# Substitutions in a minibinder against a winged helix-turn-helix regulator

The target was a winged helix-turn-helix transcriptional regulator from Propionibacteriales.

Target sequence: MNTGLLLYLPYRYLEERVLEALREQGYPITASQARVFQRIGPHGSRLVDLAAATSLTKQSVGFLVDQLETAGYVTREPDARDARARLVTITPTGRTLVEEGARIGAEVEREWADLLGADDLAQMRRALARLSEHTDRHPDRA

Starting binder sequence: FSAEAKRARKAARAMPPYEGLKFLNDAFDYTLKHDPGNDSKLTELMDLIMEQENYVVEVEPAQ

The two are predicted to dock like this:
């Protein structure tokens, strides 16, 4: 099994667990919406940066952000430092979604700690964090 | 894409978008269970799933 599949399978499991639990708790969100939502920075993100981070077109990200905004999870604001840019920020309701998703994610991580041992899980997380820093240094630009 | 993957894509596109996504995920799960060493097929199905996820965004983001 190649590295891409080894990364994809645990992610797919985690994502399905989180999304199903969120829907059951009254927080409807699709996988595509969640993938954009989870890339929004703590101070907001521009659509072009979200498109690069998700490998989606700016048009597709704009459509997903419209849906997230309609659901009340995000809002669009003009960027004070660049009037031509729009900044997507997380609302108080969206912050609740982040917190609930994190709690469910922690349940999955506990399952993985039971399977792998706490030390192996921690090493995996450190390795993935380092890889993520490397890949984000070379983002596609729209 | 292989000829098999192209047929799977065509079949998924002939369905309502979320049903096509379920079809591709079911095909992935079947392959993983019954032919887990077929990295080529699993990789193509993974790519088709990601492609289909983008497609549902364009036409039916929620059902």
């Amino acid at each position: 099994m190649n590295t891409g599949l080894l990364l994809y399978l645990p992610y797919r499991y985690l994502e399905e667990r989180v999304l199903e639990a969120l829907r059951e708790q009254g927080y409807p969100i699709t996988a595509s919406q969640a993938r954009v939502f989870q890339r929004i920075g703590p101070h907001g993100s521009r659509l072009v940066d979200l498109a690069a981070a998700t490998s989606l077109t700016k048009q597709s990200v704009g459509f997903l952000v419209d849906q997230l905004e309609t659901a009340g999870y995000v809002t669009r604001e003009p960027d004070a430092r660049d009037a031509r840019a729009r900044l997507v920020t997380i609302t108080p309701t969206g912050r609740t979604l982040v917190e609930e998703g994190a709690r469910i994610g922690a349940e999955v991580e506990r399952e993985w700690a039971d399977l792998l041992g706490a030390d192996d899980l921690a090493q995996m997380r450190r390795a993935l964090a380092r890889l993520s820093e490397h890949t984000d240094r070379h983002p596609d630009r729209a | 894409f292989s000829a098999e993957a192209k047929r799977a894509r065509k079949a998924a596109r002939a369905m309502p978008p979320y049903e096509g996504l379920k079809f591709l995920n079911d095909a992935f799960d079947y392959t993983l269970k019954h032919d887990p060493g077929n990295d080529s097929k699993l990789t193509e199905l993974m790519d088709l799933i990601m492609e289909q996820e983008n497609y549902v965004v364009e036409v039916e983001p929620a059902q």

All structures were generated computationally, and binding effects were predicted from them rather than measured.

## Candidate 1

Three binder substitutions were combined: Asn25 to Gln, Leu32 to Ile and Asp39 to Tyr. Asn25 had hydrogen-bonded to target Arg12, and Leu32 had rested against target Leu9. Asp39 had hydrogen-bonded to the backbone of target Met1 and Asn2 while touching Met1 and Leu5.

Relative to the parent sequence (the best design so far), the predicted outcome was a large loss of binding. No reliable pose emerged to explain it, and the candidate was dropped.

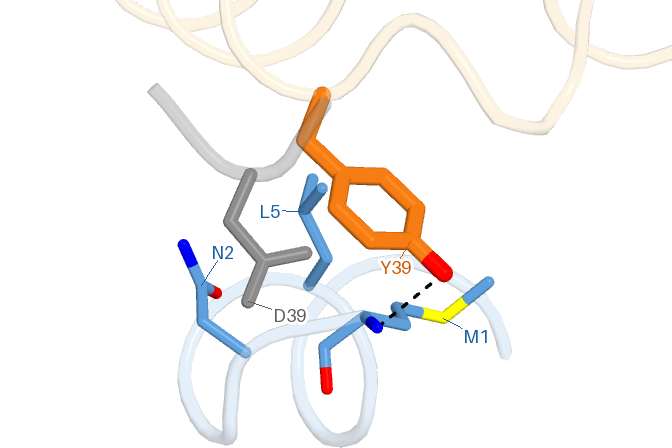
Binder Asp39 to Tyr near target Met1, Asn2 and Leu5, with the old side chain gray, the new one orange and target residues blue. Each close-up shows one of several predicted models, with close polar atoms joined by dashes; the description keeps to bonds found in a majority of the models.

## Candidate 2

The binder received Phe28 to Val, Met50 to Phe and Pro61 to Phe. Phe28 had covered target Leu5, Tyr8, Leu9 and Arg12, while Met50 and Pro61 had met target Tyr8 and Phe63, respectively.

The result was a steep decline in predicted binding, and the parent sequence was kept. Placement was uncertain. Valine probably could not fill the space left by Phe28, although its effect was not isolated.

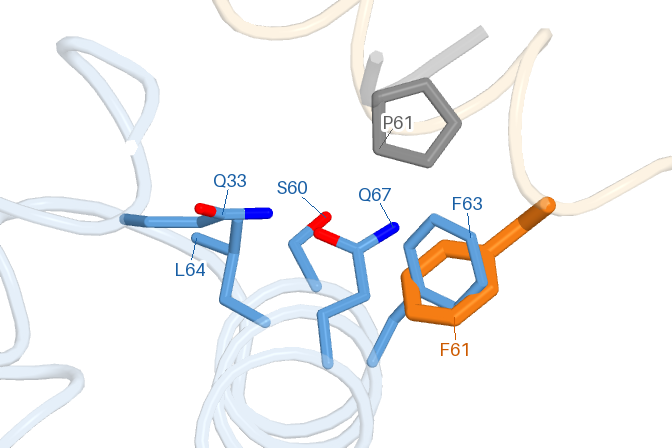
Binder Pro61 to Phe, overlaid on the parent pose near target Ser60, Phe63 and Leu64.

## Candidate 3

Binder Glu53, which formed a salt bridge with target Arg35, was changed to Asp. With this substitution, predicted affinity fell sharply, and Glu53 was retained. The complex could not be modelled confidently. Aspartate keeps the charge but is one methylene shorter, suggesting that the bridge depended on reach.

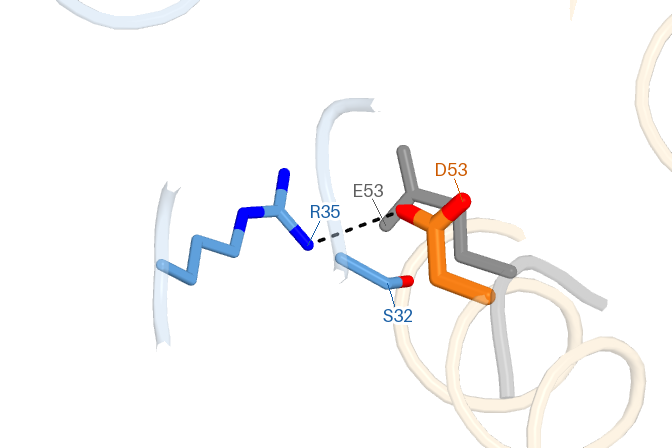
Binder Glu53 to Asp near target Ser32 and Arg35.

## Candidate 4

This binder carried Tyr18 to Thr, Leu42 to Val and Asn54 to Val. Tyr18 had lacked a consistent contact, Leu42 had touched target Leu5, and Asn54 had touched target Leu56.

The parent sequence was predicted to be the better binder and was kept. No dependable pose was obtained. All three replacements were β-branched, which may have strained the binder's helices.

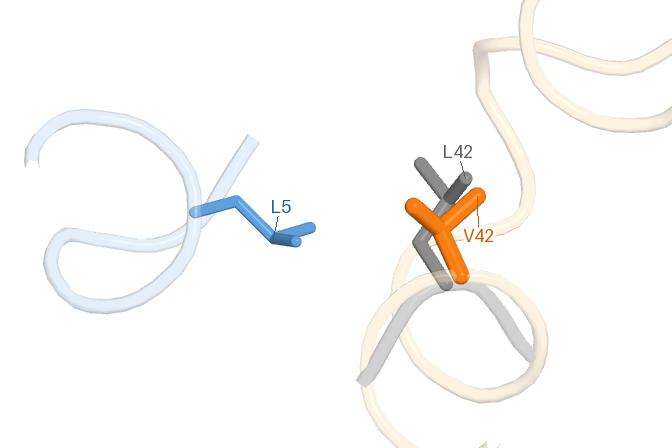
Binder Leu42 to Val beside target Leu5.

## Candidate 5

The binder substitutions were Phe28 to His, Glu58 to Tyr and Pro61 to Thr. Phe28 had lain across target Leu5, Tyr8, Leu9 and Arg12, Glu58 had grazed target Ser60, and Pro61 had contacted target Phe63.

Against the parent sequence, the computed outcome was a large loss, and the set was discarded. The new contacts were unresolved, but the more polar histidine may have suited the leucine patch poorly.

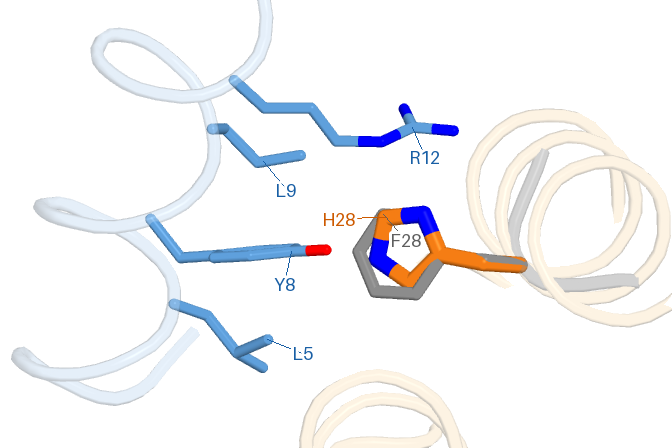
Binder Phe28 to His, overlaid on the parent pose near target Leu5, Tyr8, Leu9 and Arg12.

## Candidate 6

One change was made in the binder's third helix: Asn54 to Leu, at a position touching target Leu56. Predicted binding was essentially unchanged, so Asn54 stayed. Leucine touched the same residue, suggesting that extra hydrophobicity offered little here.

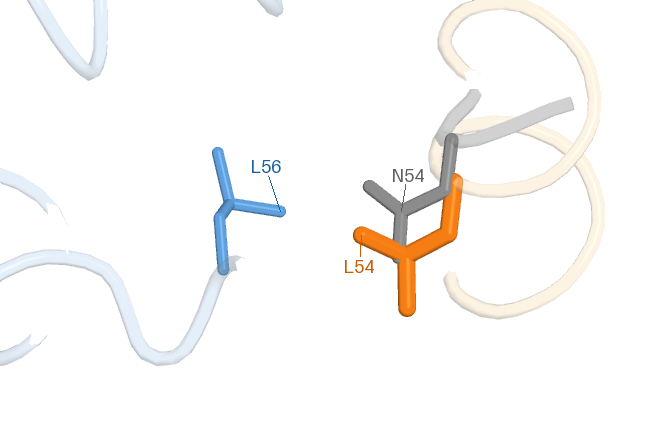
Binder Asn54 to Leu beside target Leu56.

## Candidate 7

Asp29 to Glu, Val57 to Trp and Pro61 to Tyr were introduced into the binder. Asp29 had formed a salt bridge with target Arg12, while Val57 and Pro61 had leaned on target Leu64 and Phe63, respectively.

With these substitutions, expected affinity dropped steeply, and none was adopted. No clear pose was found. Two bulky aromatics one turn apart may have crowded the interface.

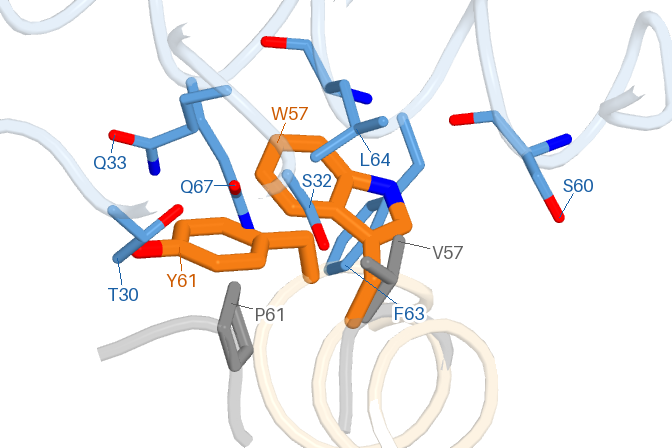
Binder Val57 to Trp and Pro61 to Tyr, overlaid on the parent pose near target Phe63, Leu64 and Gln67.

## Candidate 8

Binder Val56, a third-helix residue without a persistent target contact, became Ile. The candidate was predicted roughly to match the parent sequence, which was retained. Isoleucine also made no lasting contact, consistent with a conservative change outside the interface.

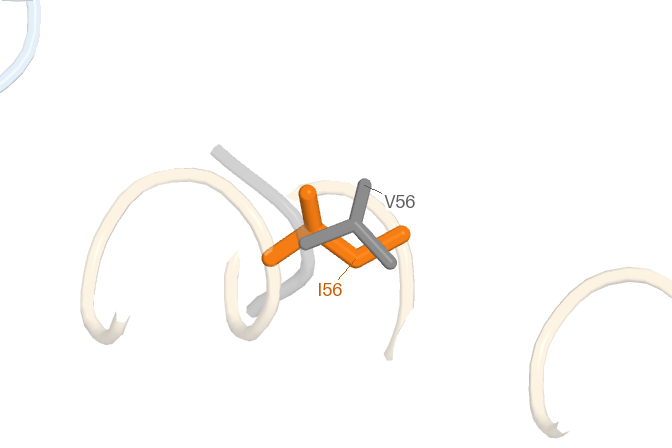
Binder Val56 to Ile, with no target residue close enough to draw.

## Candidate 9

Binder Glu53, the salt-bridge partner of target Arg35, was changed to Tyr. Compared with the parent sequence, the modelled outcome was a large loss of binding, and tyrosine was rejected. The pose was uncertain, but a neutral ring presumably could not replace the carboxylate's attraction to arginine.

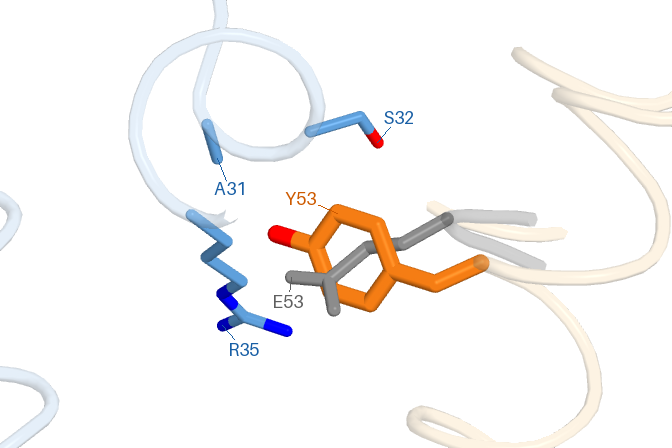
Binder Glu53 to Tyr near target Ala31, Ser32 and Arg35.

## Candidate 10

Pro61 to Met was introduced near the end of the binder's third helix, where proline had touched target Phe63. The outcome was a large improvement in predicted binding, and this candidate became the parent sequence.

Met61 contacted target Gln59, Ser60 and Phe63, and binder Glu60 gained a contact with that phenylalanine. The long, flexible side chain probably fitted the surface better, and removing proline may also have steadied the helix.

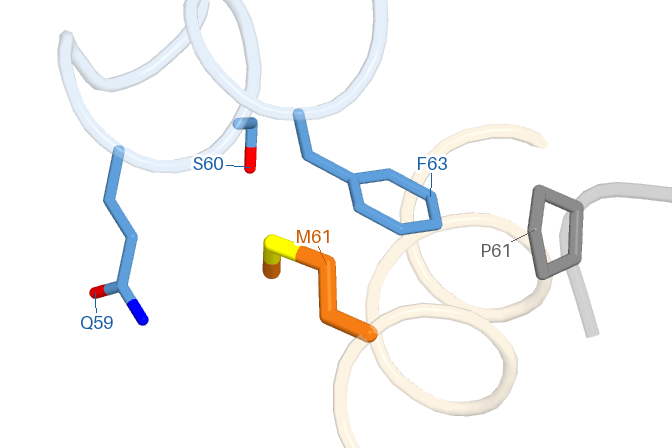
Binder Pro61 to Met near target Gln59, Ser60 and Phe63, with the old binder overlaid on the new pose.

## Candidate 11

The binder received Tyr18 to Glu, Ser40 to Asp and Met50 to Phe. Tyr18 had brushed target Thr30, Ser40 had lacked a regular partner, and Met50 had rested on target Tyr8.

With these substitutions, predicted affinity rose, and all three entered the parent sequence. Phe50 kept the contact with target Tyr8, while neither acidic residue engaged the target consistently. Aromatic packing or the added negative charge could have helped, but no candidate separated them.

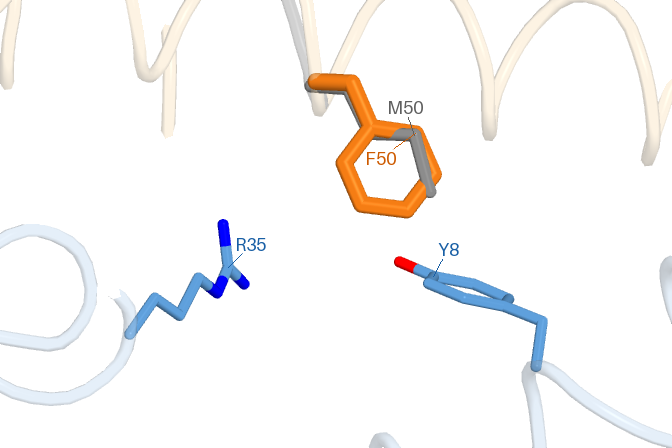
Binder Met50 to Phe near target Tyr8 and Arg35.

## Candidate 12

This binder combined Asn25 to Glu, Pro36 to Ile and Asp39 to Phe. Asn25 had hydrogen-bonded to target Arg12, the loop residue Pro36 had grazed target Met1, and Asp39 had hydrogen-bonded to the backbone of target Met1 and Asn2.

The parent sequence was predicted to bind far better and was kept. Glu25 only skimmed target Arg12, Ile36 had no stable contact, and Phe39 touched target Met1 and Leu5 without hydrogen bonding. The lost polar contacts probably contributed.

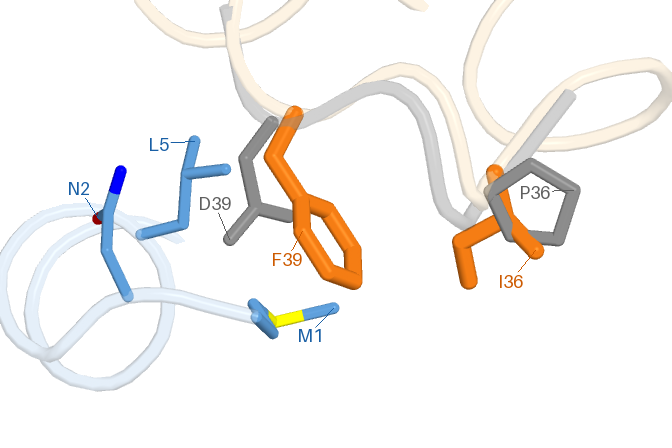
Binder Asp39 to Phe and Pro36 to Ile near target Met1, Asn2 and Leu5.

## Candidate 13

Binder Asp39, which hydrogen-bonded to the target's N-terminal backbone and touched its Met1 and Leu5, was changed to Leu. The predicted outcome relative to the parent sequence was a loss, so Asp39 stayed. The similarly sized leucine preserved the packing but not the hydrogen bonds, implying that the carboxylate mattered.

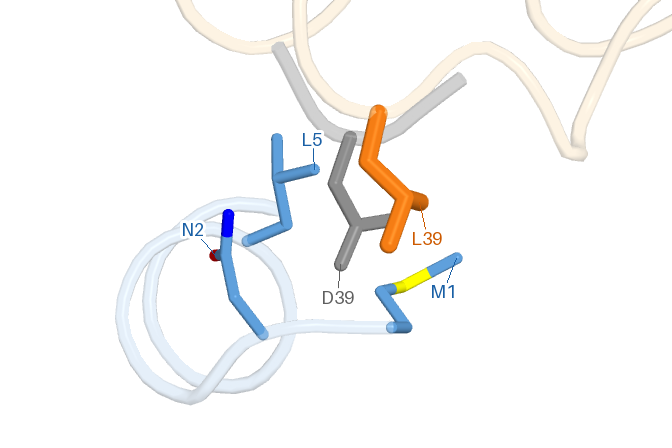
Binder Asp39 to Leu near target Met1, Asn2 and Leu5.

## Candidate 14

The binder changes were Asp39 to Ser, Ile49 to Phe and Glu60 to Trp. Asp39 had held the target's N-terminal backbone, and Ile49 had lightly touched target Tyr8. Glu60 had lain against target Phe63 and hydrogen-bonded to target Gln67.

A severe decline in computed binding followed, and the candidate was dropped. No trustworthy pose was available, though replacing two hydrogen-bonding carboxylates was a plausible cause.

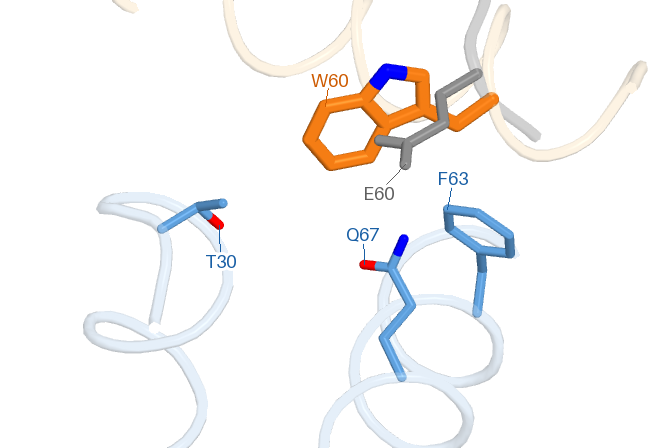
Binder Glu60 to Trp near target Thr30, Phe63 and Gln67.

## Candidate 15

Binder Leu42, which sat against target Leu5, became Ile. With this substitution, modelled affinity fell, and leucine was retained. Ile42 still touched target Leu5, but binder Phe28 no longer did. Moving the branch closer to the backbone apparently disturbed the neighbouring packing.

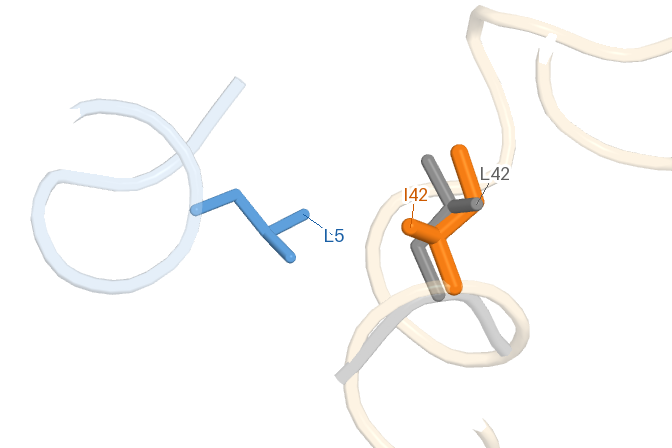
Binder Leu42 to Ile beside target Leu5.

## Candidate 16

Binder Asp29, salt-bridged to target Arg12, was changed to Trp. The parent sequence was expected to remain the better binder and was kept. Trp29 lay against target Leu9 and Arg12, but the salt bridge disappeared, as did the contact between binder Phe28 and that arginine. The added packing seemingly did not repay these losses.

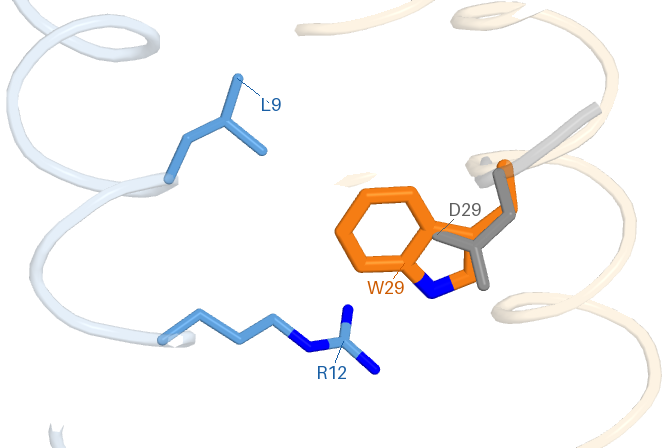
Binder Asp29 to Trp near target Leu9 and Arg12.

## Candidate 17

The binder carried Phe28 to Thr, Asp29 to Tyr and Glu53 to Met. Phe28 had spanned target Leu5, Tyr8, Leu9 and Arg12, while Asp29 and Glu53 had paired with target Arg12 and Arg35, respectively.

Against the parent sequence, the predicted outcome was a large loss, and the set was rejected. The pose was unresolved. Removing an aromatic anchor and both salt bridges probably left too little to position the binder.

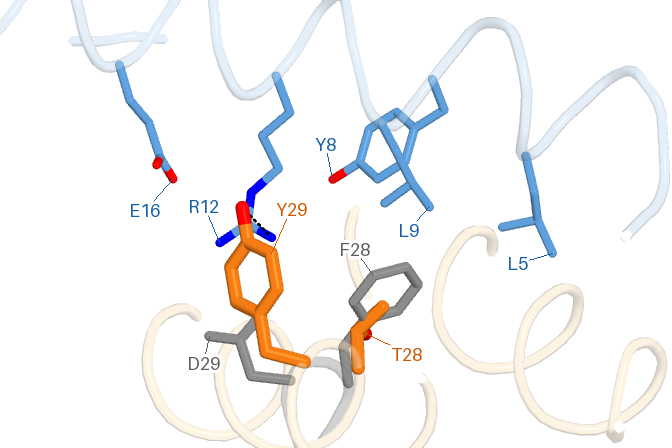
Binder Phe28 to Thr and Asp29 to Tyr near target Leu5, Tyr8, Leu9 and Arg12.

## Candidate 18

Glu53 to Asp was made in the updated parent sequence, where binder Glu53 still paired with target Arg35. The outcome was a steep decline in predicted binding, and glutamate was kept.

The binder adopted a different pose, with Asp53 touching and hydrogen-bonding to target Ser55 and forming a salt bridge with target Arg137. As in candidate 3, the shorter acid appeared unable to support the original arrangement.

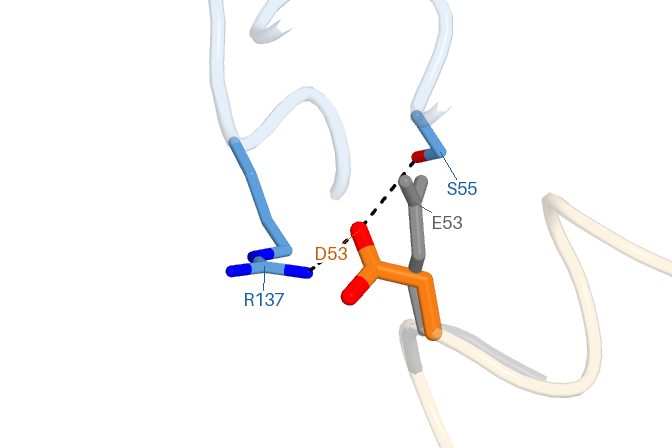
Binder Glu53 to Asp near target Ser55 and Arg137, with the old binder overlaid on the new pose.

## Final design and interface preferences

Candidate 11 was the best design, carrying Tyr18 to Glu, Ser40 to Asp, Met50 to Phe and Pro61 to Met. It was predicted to bind far better than the starting sequence, with a confidently modelled interface.

Final binder sequence: FSAEAKRARKAARAMPPEEGLKFLNDAFDYTLKHDPGNDDKLTELMDLIFEQENYVVEVEMAQ

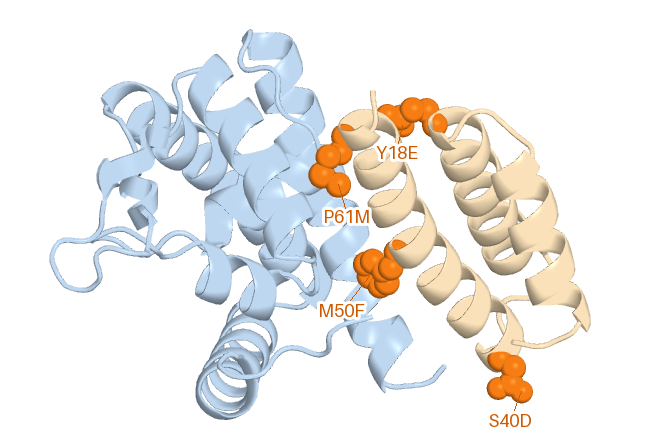
The final complex, with the target pale blue, the binder pale orange and side chains differing from the start as orange spheres.

The predictions favored hydrophobic packing along the target's N-terminal helix. Binder Phe28 was central, with Leu32 on target Leu9, Leu42 on target Leu5, and Met46 and Phe50 on target Tyr8. Binder Val57, Glu60 and Met61 formed a second patch around target Phe63, where flexible methionine in place of proline gave the only gain traceable to one substitution.

They also favored well-placed acids on the binder: Glu53 reaching target Arg35, Asp29 pairing with target Arg12, and Asp39 accepting hydrogen bonds from the target's N-terminal backbone. Binder Asn25, Thr43 and Glu60 added hydrogen bonds to target Arg12, Asn2 and Gln67, respectively.

The predictions argued against shortening binder Glu53, trading the acids at 29, 39 or 53 for hydrophobic or aromatic side chains, and β-branching at 42. Replacing Phe28 or placing an aromatic ring at 61 also appeared unfavorable, although both were tested only alongside other substitutions.